Mutating an antibody Fv against a cupin domain

The target was a cupin type-2 domain-containing protein from Pseudomonadota.

Target sequence: MKLAAGGKIPPHTHPDERVTTVLSGTLFVGFGATFDETGMVSIPTGAVYVAPAQTPHYVWAKDGAVSYQEMGIGPTGTSFIPAKSPP

Starting Fv: VH: EVQLVESGGGLVKPGGSLKLSCAASGFTITEHDMSWVRQTPEKRLEWVAMILKKTGKKYYPDSVKGRFTISRDNAKNTLYLQMSSLRSEDTAMYYCARVTDFGTFDYWGQGTLVTVSA VL: DIQMTQSPASQSASLGESVTITCLASQTIIELVAWYQQKPGKSPQLLIYAADRLADGVPSRFSGSGSGTKFSFKISSLQAEDFVSYYCQQNLNLPLTFGGGTKLEIK

This is the structural model for those sequences.
Amino acid sequence: MKLAAGGKIPPHTHPDERVTTVLSGTLFVGFGATFDETGMVSIPTGAVYVAPAQTPHYVWAKDGAVSYQEMGIGPTGTSFIPAKSPP
Amino acid sequence: EVQLVESGGGLVKPGGSLKLSCAASGFTITEHDMSWVRQTPEKRLEWVAMILKKTGKKYYPDSVKGRFTISRDNAKNTLYLQMSSLRSEDTAMYYCARVTDFGTFDYWGQGTLVTVSA
Amino acid sequence: DIQMTQSPASQSASLGESVTITCLASQTIIELVAWYQQKPGKSPQLLIYAADRLADGVPSRFSGSGSGTKFSFKISSLQAEDFVSYYCQQNLNLPLTFGGGTKLEIK
């Protein structure tokens, strides 16, 4: 996965636990259902963070382009928050 | 009621400068990321600047980086775009837009026309 | 930069028909696509975000779908006011980029 400088993924969950390794750059990570650009944790090149299953989180290429690899056991998926409105 | 009203457009010669304003009402501009988007005479839409709500961090595409500066006056609830070293390809309708948490533009102003011509 | 290739550039249709507009992203954007309507002489208005979510106040005849690189926008039961222009936009990466637009014309 590659994010260009300023790229964001809004709050979302995965059905499985995801382990993310930063391959280049610095990835900023926050936990919660609302994107808060303050208080995010920086994950530098070579470091790893874990998003537990069903745990809201969001990511940001705040200081420049970042590439990272996500790994999980499955089943995989992405659900953005808030969830879809019911009919 | 959310409203965005742009002003400051006009005719300018290449190499010139112009400052656009966007008066916001119905919300506080520090509660949302804010952006400028332009539409060329060919009707193509191009994002040109963004300022983030909390940190005030600014982003630009390479086409305008170093020539355009987005800023805001929180007391006046007003967004600005300072444009310099203007080129003919900068001719466009310039829209002020509010940015959602999904990175989409949920409210737009009516636009202000900038024409760069010799 | 992520290119958004929107097709068709123009489309003719009759009242009550359905139409589908497509955007292809040059790389995966997950579901981070929006669709806008622009009436002549007016600014764009958000219709769809996150691929398939209707913005507030948007009639249910508008819908979106897709994930990854291929996205579709559909108008069911076309009304007279729907014969205007439509644009897609990706919002995964900066620069934010738009499709080239589709002008919908009445037959």
């Amino acid at each position: 996965m590659k994010l260009a400088a300023g790229g964001k993924i809004p709050p979302h969950t995965h059905p499985d636990e995801r382990v993310t390794t930063v391959l280049s750059g610095t990835l900023f990570v926050g936990f919660g259902a609302t994107f808060d650009e303050t208080g995010m944790v920086s994950i530098p090149t070579g470091a790893v963070y874990v998003a537990p299953a069903q745990t809201p989180h969001y990511v940001w290429a705040k200081d420049g382009a970042v590439s990272y690899q996500e790994m999980g056991i499955g089943p995989t998926g992405t659900s953005f928050i808030p969830a879809k409105s019911p009919p | 009621e959310v409203q965005l009203v742009e002003s400051g457009g006009g005719l300018v010669k290449p190499g010139g400068s112009l400052k656009l304003s966007c008066a916001a009402s119905g919300f506080t501009i520090t509660e949302h990321d804010m952006s400028w988007v332009r539409q060329t005479p060919e009707k193509r839409l191009e994002w040109v600047a963004m300022i983030l709500k909390k940190t005030g961090k600014k982003y630009y595409p390479d086409s305008v980086k170093g020539r355009f500066t987005i800023s805001r006056d929180n007391a006046k609830n007003t967004l600005y775009l300072q444009m310099s070293s203007l080129r003919s390809e900068d001719t466009a309708m310039y829209y002020c837009a509010r940015v959602t948490d999904f990175g989409t533009f949920d409210y737009w102003g009516q636009g202000t026309l900038v024409t760069v011509s010799a | 930069d992520i290119q958004m290739t929107q097709s068709p550039a123009s489309q003719s249709a009759s009242l009550g028909e359905s139409v589908t507009i497509t955007c292809l992203a040059s790389q995966t954007i997950i579901e981070l696509v929006a669709w806008y309507q622009q009436k002549p002489g007016k600014s764009p208005q958000l219709l769809i975000y996150a691929a398939d979510r209707l913005a507030d106040g948007v009639p249910s005849r508008f819908s979106g779908s897709g994930s990854g690189t291929k996205f579709s926008f559909k108008i069911s039961s076309l009304q007279a006011e729907d014969f205007v222009s439509y644009y897609c936009q990706q919002n995964l990466n900066l620069p934010l980029t738009f499709g080239g637009g589709t002008k919908l014309e009445i037959k």

The site combined the target's N-terminal stretch from M1 to P10, a strand carrying W60, an acidic loop around E37, and the tail from F80 onward. Binder residues carry H: for the heavy chain or L: for the light, and target residues have no prefix. Numbering is sequential along each chain, not by an antibody scheme. All structures and binding effects here, however plausible, were computed rather than measured. Each design was made from the best so far, called the parent sequence, and compared with it.

1. The mutations were D to N at position L:52 and R to K at L:53. The aspartate had formed a salt bridge with K84, while the arginine lay against K84 and hydrogen-bonded to the F80 and P82 backbone. The predicted verdict was neutral, and the parent sequence stayed. L:N52 found no stable partner, but L:K53 kept the F80 bond and rested on F80 and P82. New contacts elsewhere may have offset the lost salt bridge.

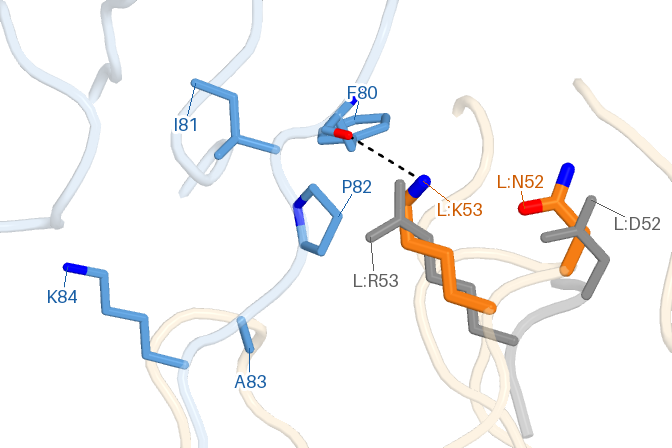
Mutations to L:N52 and L:K53 near F80, P82 and K84, with old side chains gray, new ones orange and target residues blue. Only one of the repeated predictions is pictured each time, with dashes for its possible hydrogen bonds; the text follows the consensus of the predictions, so the two can differ.

2. This design paired K to N at position H:54 with G to Y at H:103. The lysine had leaned on E37, and the glycine had no lasting contact. The pair made predicted binding stronger and was carried forward. H:N54 touched E37 and T38, while H:Y103 lay against K8 and hydrogen-bonded to the G6 backbone. K8 exchanged its salt bridge with H:D33 for a bond to the H:D101 backbone. The ring plausibly filled empty space, though neither mutation was tested alone.

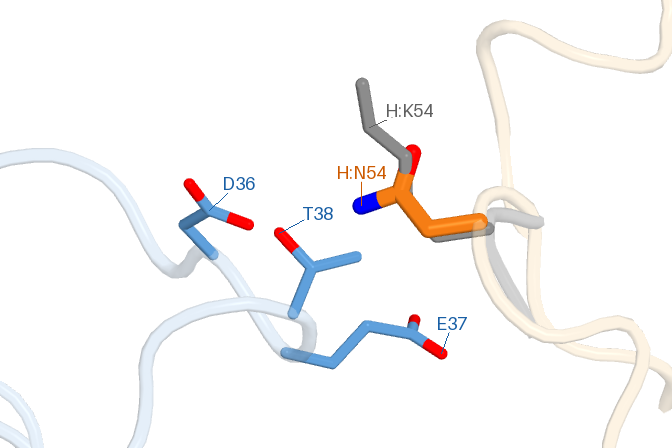
K to N at H:54, beside D36, E37 and T38.

3. Y to L at position H:103 came with Y to F at L:49. The former tyrosine had engaged G6 and K8, and the latter, a framework residue, had touched A83 and bonded to its backbone. The variant was predicted to be strongly affinity-lowering and was dropped. No reliable bound arrangement emerged. Both mutations removed hydroxyl groups, so lost hydrogen bonds were a possible cause.

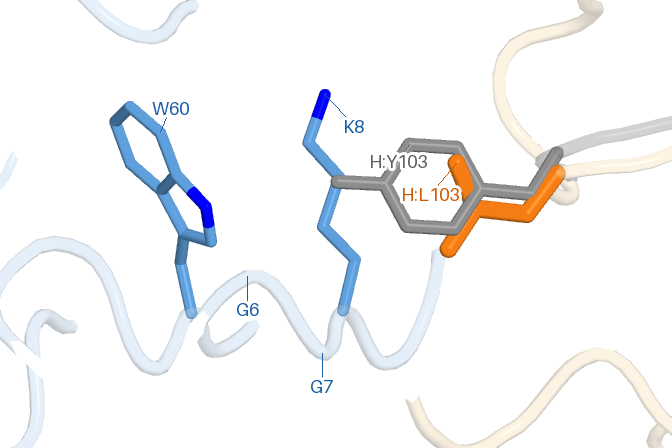
Y to L at H:103, beside G6, K8 and W60.

4. Next came N to K at position H:54 and T to S at H:55. The asparagine had touched E37 and T38, and the threonine had hydrogen-bonded to E37. The pair seemed to leave modelled affinity higher, and both were kept. H:S55 preserved the threonine's bonds, and the restored H:K54 added a backbone bond to E37. A positive charge may have suited this acidic loop, and the earlier gain evidently did not require asparagine.

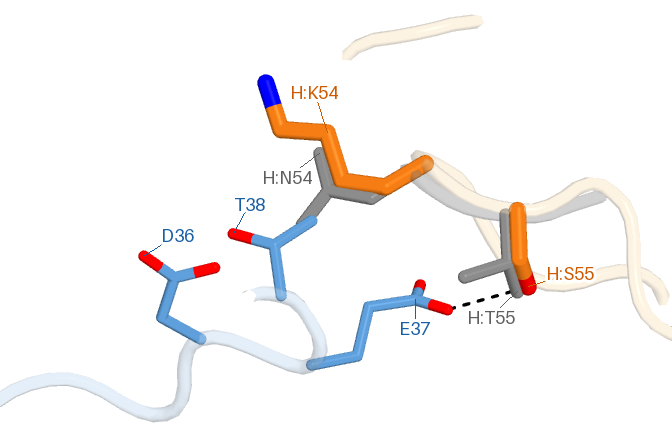
Mutations to H:K54 and H:S55, beside D36, E37 and T38.

5. D to V at position H:101 accompanied L to F at L:32. The aspartate had touched F35 and bonded through its backbone to K8, while the leucine sat against P10 and F80. With these mutations, the complex was expected to form far less readily, so the parent sequence stood. The Fv could not be placed with confidence. Phenylalanine may have fitted the leucine's space poorly, or valine may have disturbed CDR-H3.

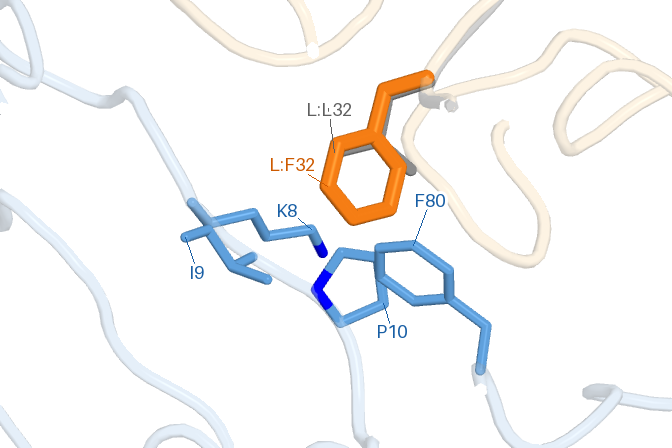
L to F at L:32, laid onto the parent's pose near P10 and F80.

6. The mutations were K to R at position H:53 and R to F at L:53. The lysine had only grazed E37, while the arginine had lain on F80 and P82 and bonded to the F80 backbone. The computed verdict was a gain, giving a new parent sequence. H:R53 hydrogen-bonded to the F35 backbone, although H:S55 lost its backbone bond to E37. L:F53 kept the packing without the hydrogen bond. Arginine's reach, an aromatic ring on a nonpolar patch, or both could have helped.

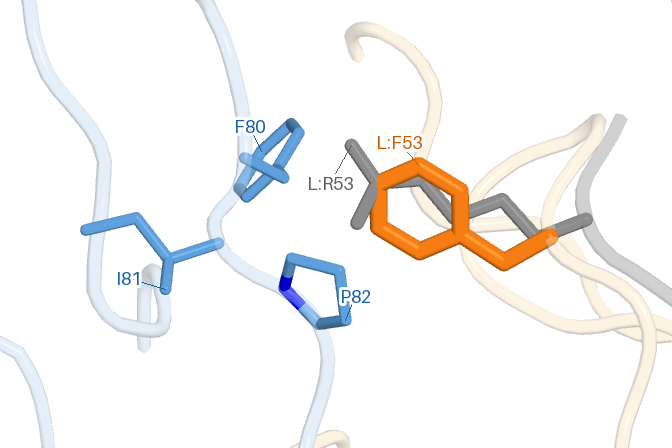
R to F at L:53, beside F80, I81 and P82.

7. L to R at position L:32 was joined by L to I at L:94. The former leucine had covered P10 and F80, the latter G6. These mutations made predicted binding much weaker and were discarded. L:R32 added a bond to the K8 backbone and L:I94 reached A5, but L:I30 and L:E31 left F80, and H:K57 lost a salt bridge with D63. A long, charged side chain may have unsettled the nonpolar cluster around F80.

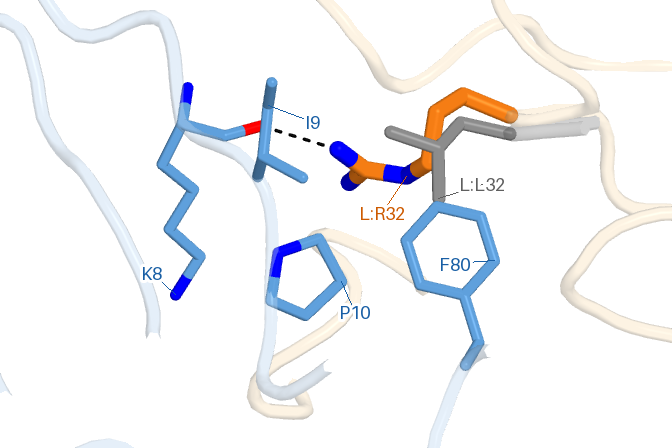
L to R at L:32, beside K8, P10 and F80.

8. This design combined S to A at position H:55 with Y to R at H:59. The serine had bonded to E37, and the tyrosine had touched G6 and bonded to the K62 backbone. The variant was predicted to be affinity-preserving, and the parent sequence remained. H:A55 lost contact, while H:R59 retained the K62 bond. New bonds from H:K57 to K62 and H:Y103 to W60 perhaps balanced losses along the acidic loop.

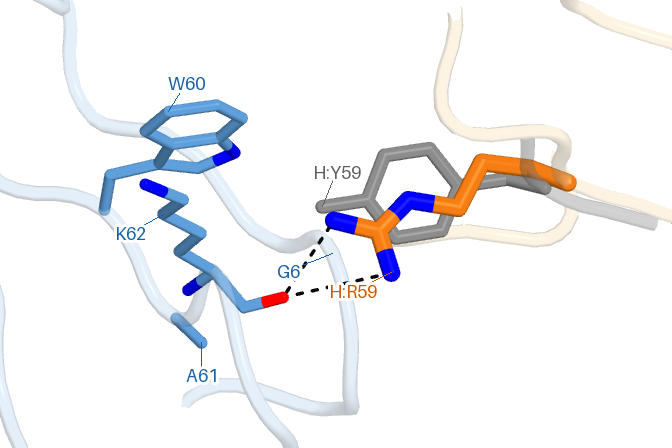
Y to R at H:59, beside G6, W60 and K62.

9. L to R at position L:32 came with N to I at L:93. The leucine had contacted P10 and F80, while the asparagine had touched L3 and A4 and bonded to the A4 backbone. Modelled affinity appeared far lower, and neither mutation was kept. No dependable complex was obtained. The arginine shared with design 7 was a suspect, but losing the asparagine could also have mattered.

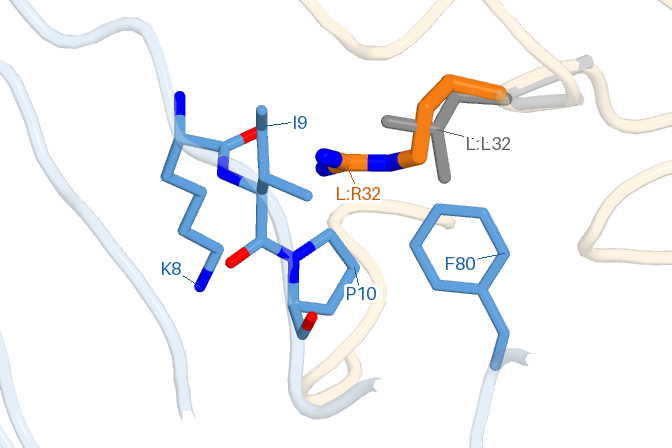
L to R at L:32, laid onto the parent's pose near P10 and F80.

10. D to S at position H:101 and L to F at L:32 replaced residues that had contacted K8 and F35, and P10 and F80, respectively. The resulting complex was expected to form much less readily, and the design was set aside. Its binding geometry was uncertain. Serine fared like valine in design 5, but both designs removed the aspartate and introduced phenylalanine, so the causes remained entangled.

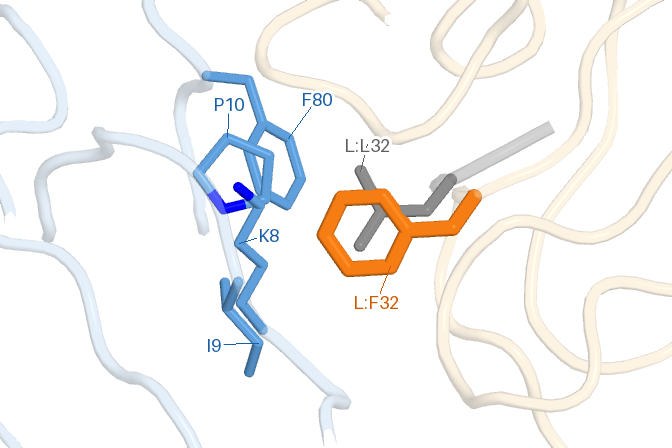
L to F at L:32, beside I9, P10 and F80.

11. The mutations were E to N at position H:31 and K to I at H:57. The glutamate had lacked a stable partner, while the lysine had touched K62 and paired with D63. The predicted verdict was a gain, and both entered the parent sequence. H:N31 met P87 and bonded to its backbone, H:I57 rested on W60 and K62, and H:S55 regained its backbone bond to E37. Together these apparently outweighed the lost salt bridge.

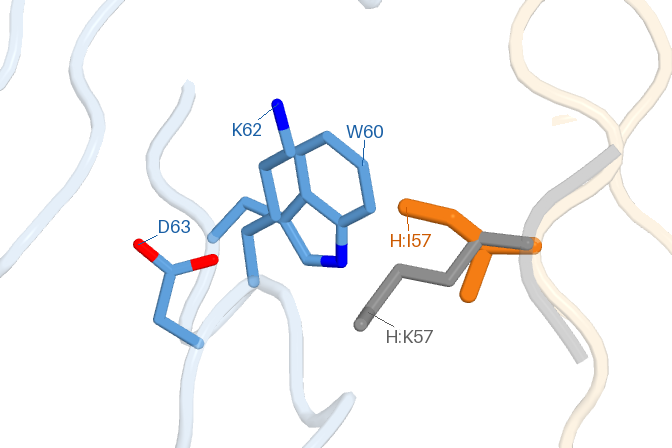
K to I at H:57, beside W60, K62 and D63.

12. Y to Q at position H:103 accompanied L to G at L:92. The tyrosine had engaged G6 and K8, while the leucine had covered M1 and L3 and shared a backbone hydrogen bond with K8. The pair made computed binding much weaker and was rejected. H:Q103 still touched K8 but lost the G6 bond, and L:G92 hardly reached the target. Poorer packing along the N-terminal stretch was a likely cause, despite the return of the salt bridge between H:D33 and K8.

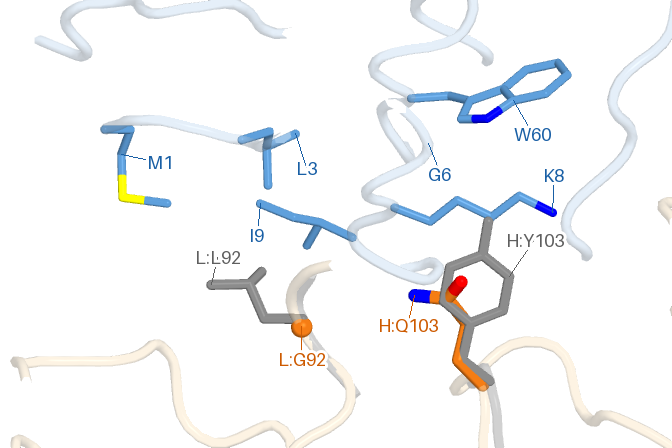
Mutations to L:G92 and H:Q103, beside M1, L3, G6 and K8.

13. Next came K to R at position H:54 and F to I at H:102. The lysine had engaged E37 and T38, and the phenylalanine had spanned P10, F80, I81 and A83. The variant was predicted to be sharply affinity-lowering, so the parent sequence held. H:I102 retained only P10 and A83, H:R54 merely leaned on E37, and H:R53 lost its F35 bond. Isoleucine's shorter reach or a loosened CDR-H2 could have been responsible.

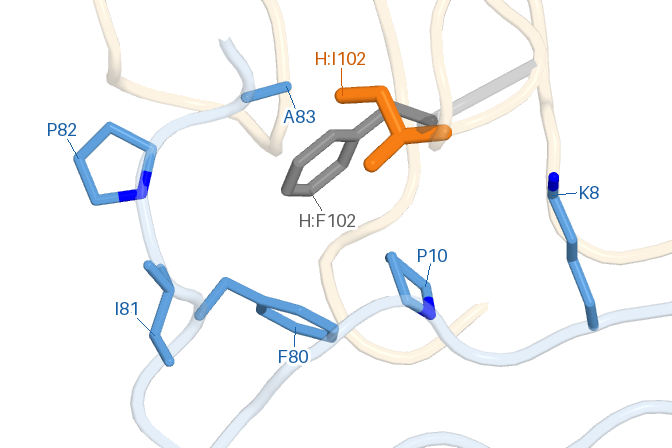
F to I at H:102, beside P10, F80, I81 and A83.

14. This design carried R to L at position H:53, S to E at H:55, Y to I at H:59 and L to V at L:32. The heavy-chain residues had contacted F35, E37 and G6, respectively, and the leucine P10 and F80. These mutations seemed to leave predicted affinity far lower and were abandoned. Without a trustworthy structure, repulsion between H:E55 and E37 and a poor fit of valine were only conjectures.

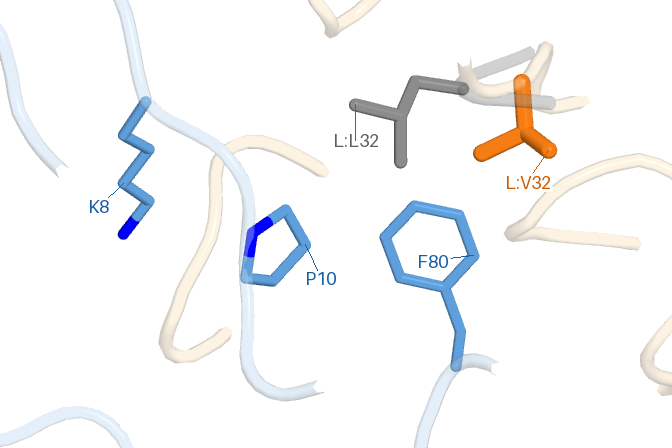
L to V at L:32, laid onto the parent's pose near P10 and F80.

15. The mutations were I to F at position H:29, H to Y at H:32, L to I at H:52 and N to T at L:91. H:I29 had made no lasting contact, H:H32 had touched P86 and bonded to its backbone, H:L52 had rested on W60, and L:N91 had brushed K8. With these changes, the complex was expected to form more readily, and all were kept. Each replacement repeated its predecessor's contacts, which left the gain unexplained. H:Y59 and H:Y103 engaged W60 as H:I57 withdrew from it, so repacking there may have contributed.

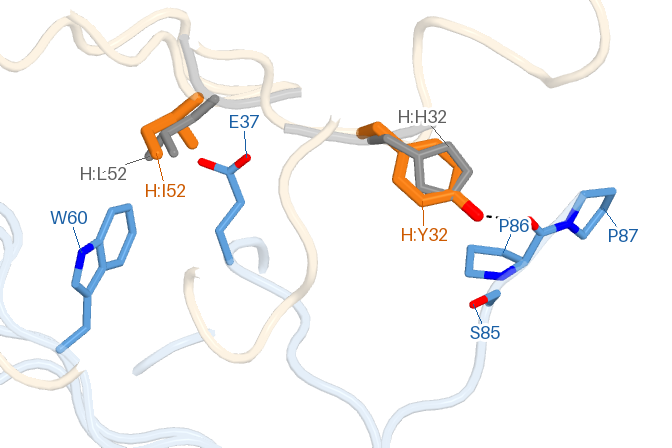
Mutations to H:Y32 and H:I52, beside W60, P86 and P87.

Design 15 was the best overall, with a confidently modelled interface and far better predicted binding than the start.

Final Fv: VH: EVQLVESGGGLVKPGGSLKLSCAASGFTFTNYDMSWVRQTPEKRLEWVAMIIRKSGIKYYPDSVKGRFTISRDNAKNTLYLQMSSLRSEDTAMYYCARVTDFYTFDYWGQGTLVTVSA VL: DIQMTQSPASQSASLGESVTITCLASQTIIELVAWYQQKPGKSPQLLIYAADFLADGVPSRFSGSGSGTKFSFKISSLQAEDFVSYYCQQTLNLPLTFGGGTKLEIK

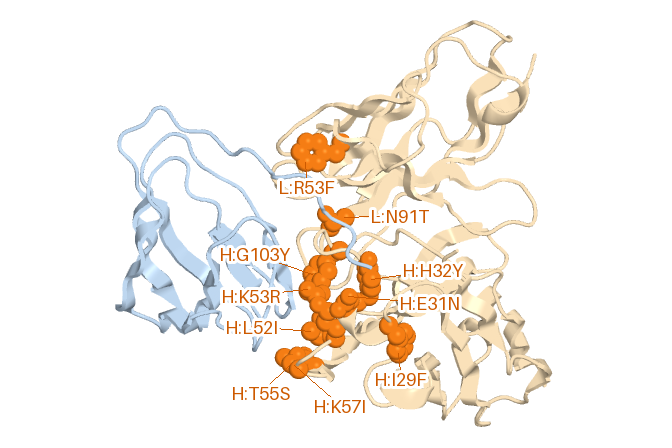
The final complex, with the target pale blue, the binder pale orange and side chains that differ from the start as orange spheres.

The predictions favored nonpolar cover for the target's N-terminal stretch and the patch around F80: leucines at L:32 and L:92, isoleucine at L:30, and aromatic rings at H:102 and L:53. They also favored tyrosine at H:103, which combined packing on K8 with hydrogen bonds to G6 and W60. The acidic loop was best matched by basic residues at H:53 and H:54 and a small hydroxyl side chain at H:55. Isoleucines at H:52 and H:57 suited W60 and K62, while H:N31 and H:Y32 offered hydrogen bonds to the tail's backbone.

The predictions argued against replacing L:L32 with an aromatic, charged or smaller residue, removing the CDR-H3 rings, or stripping the side chain from L:92. Designs that gave up H:D101, L:Y49 or L:N93 also fared poorly. Because mutations always came in groups, these preferences were inferences from combinations, with the most repeated evidence favoring leucine at L:32.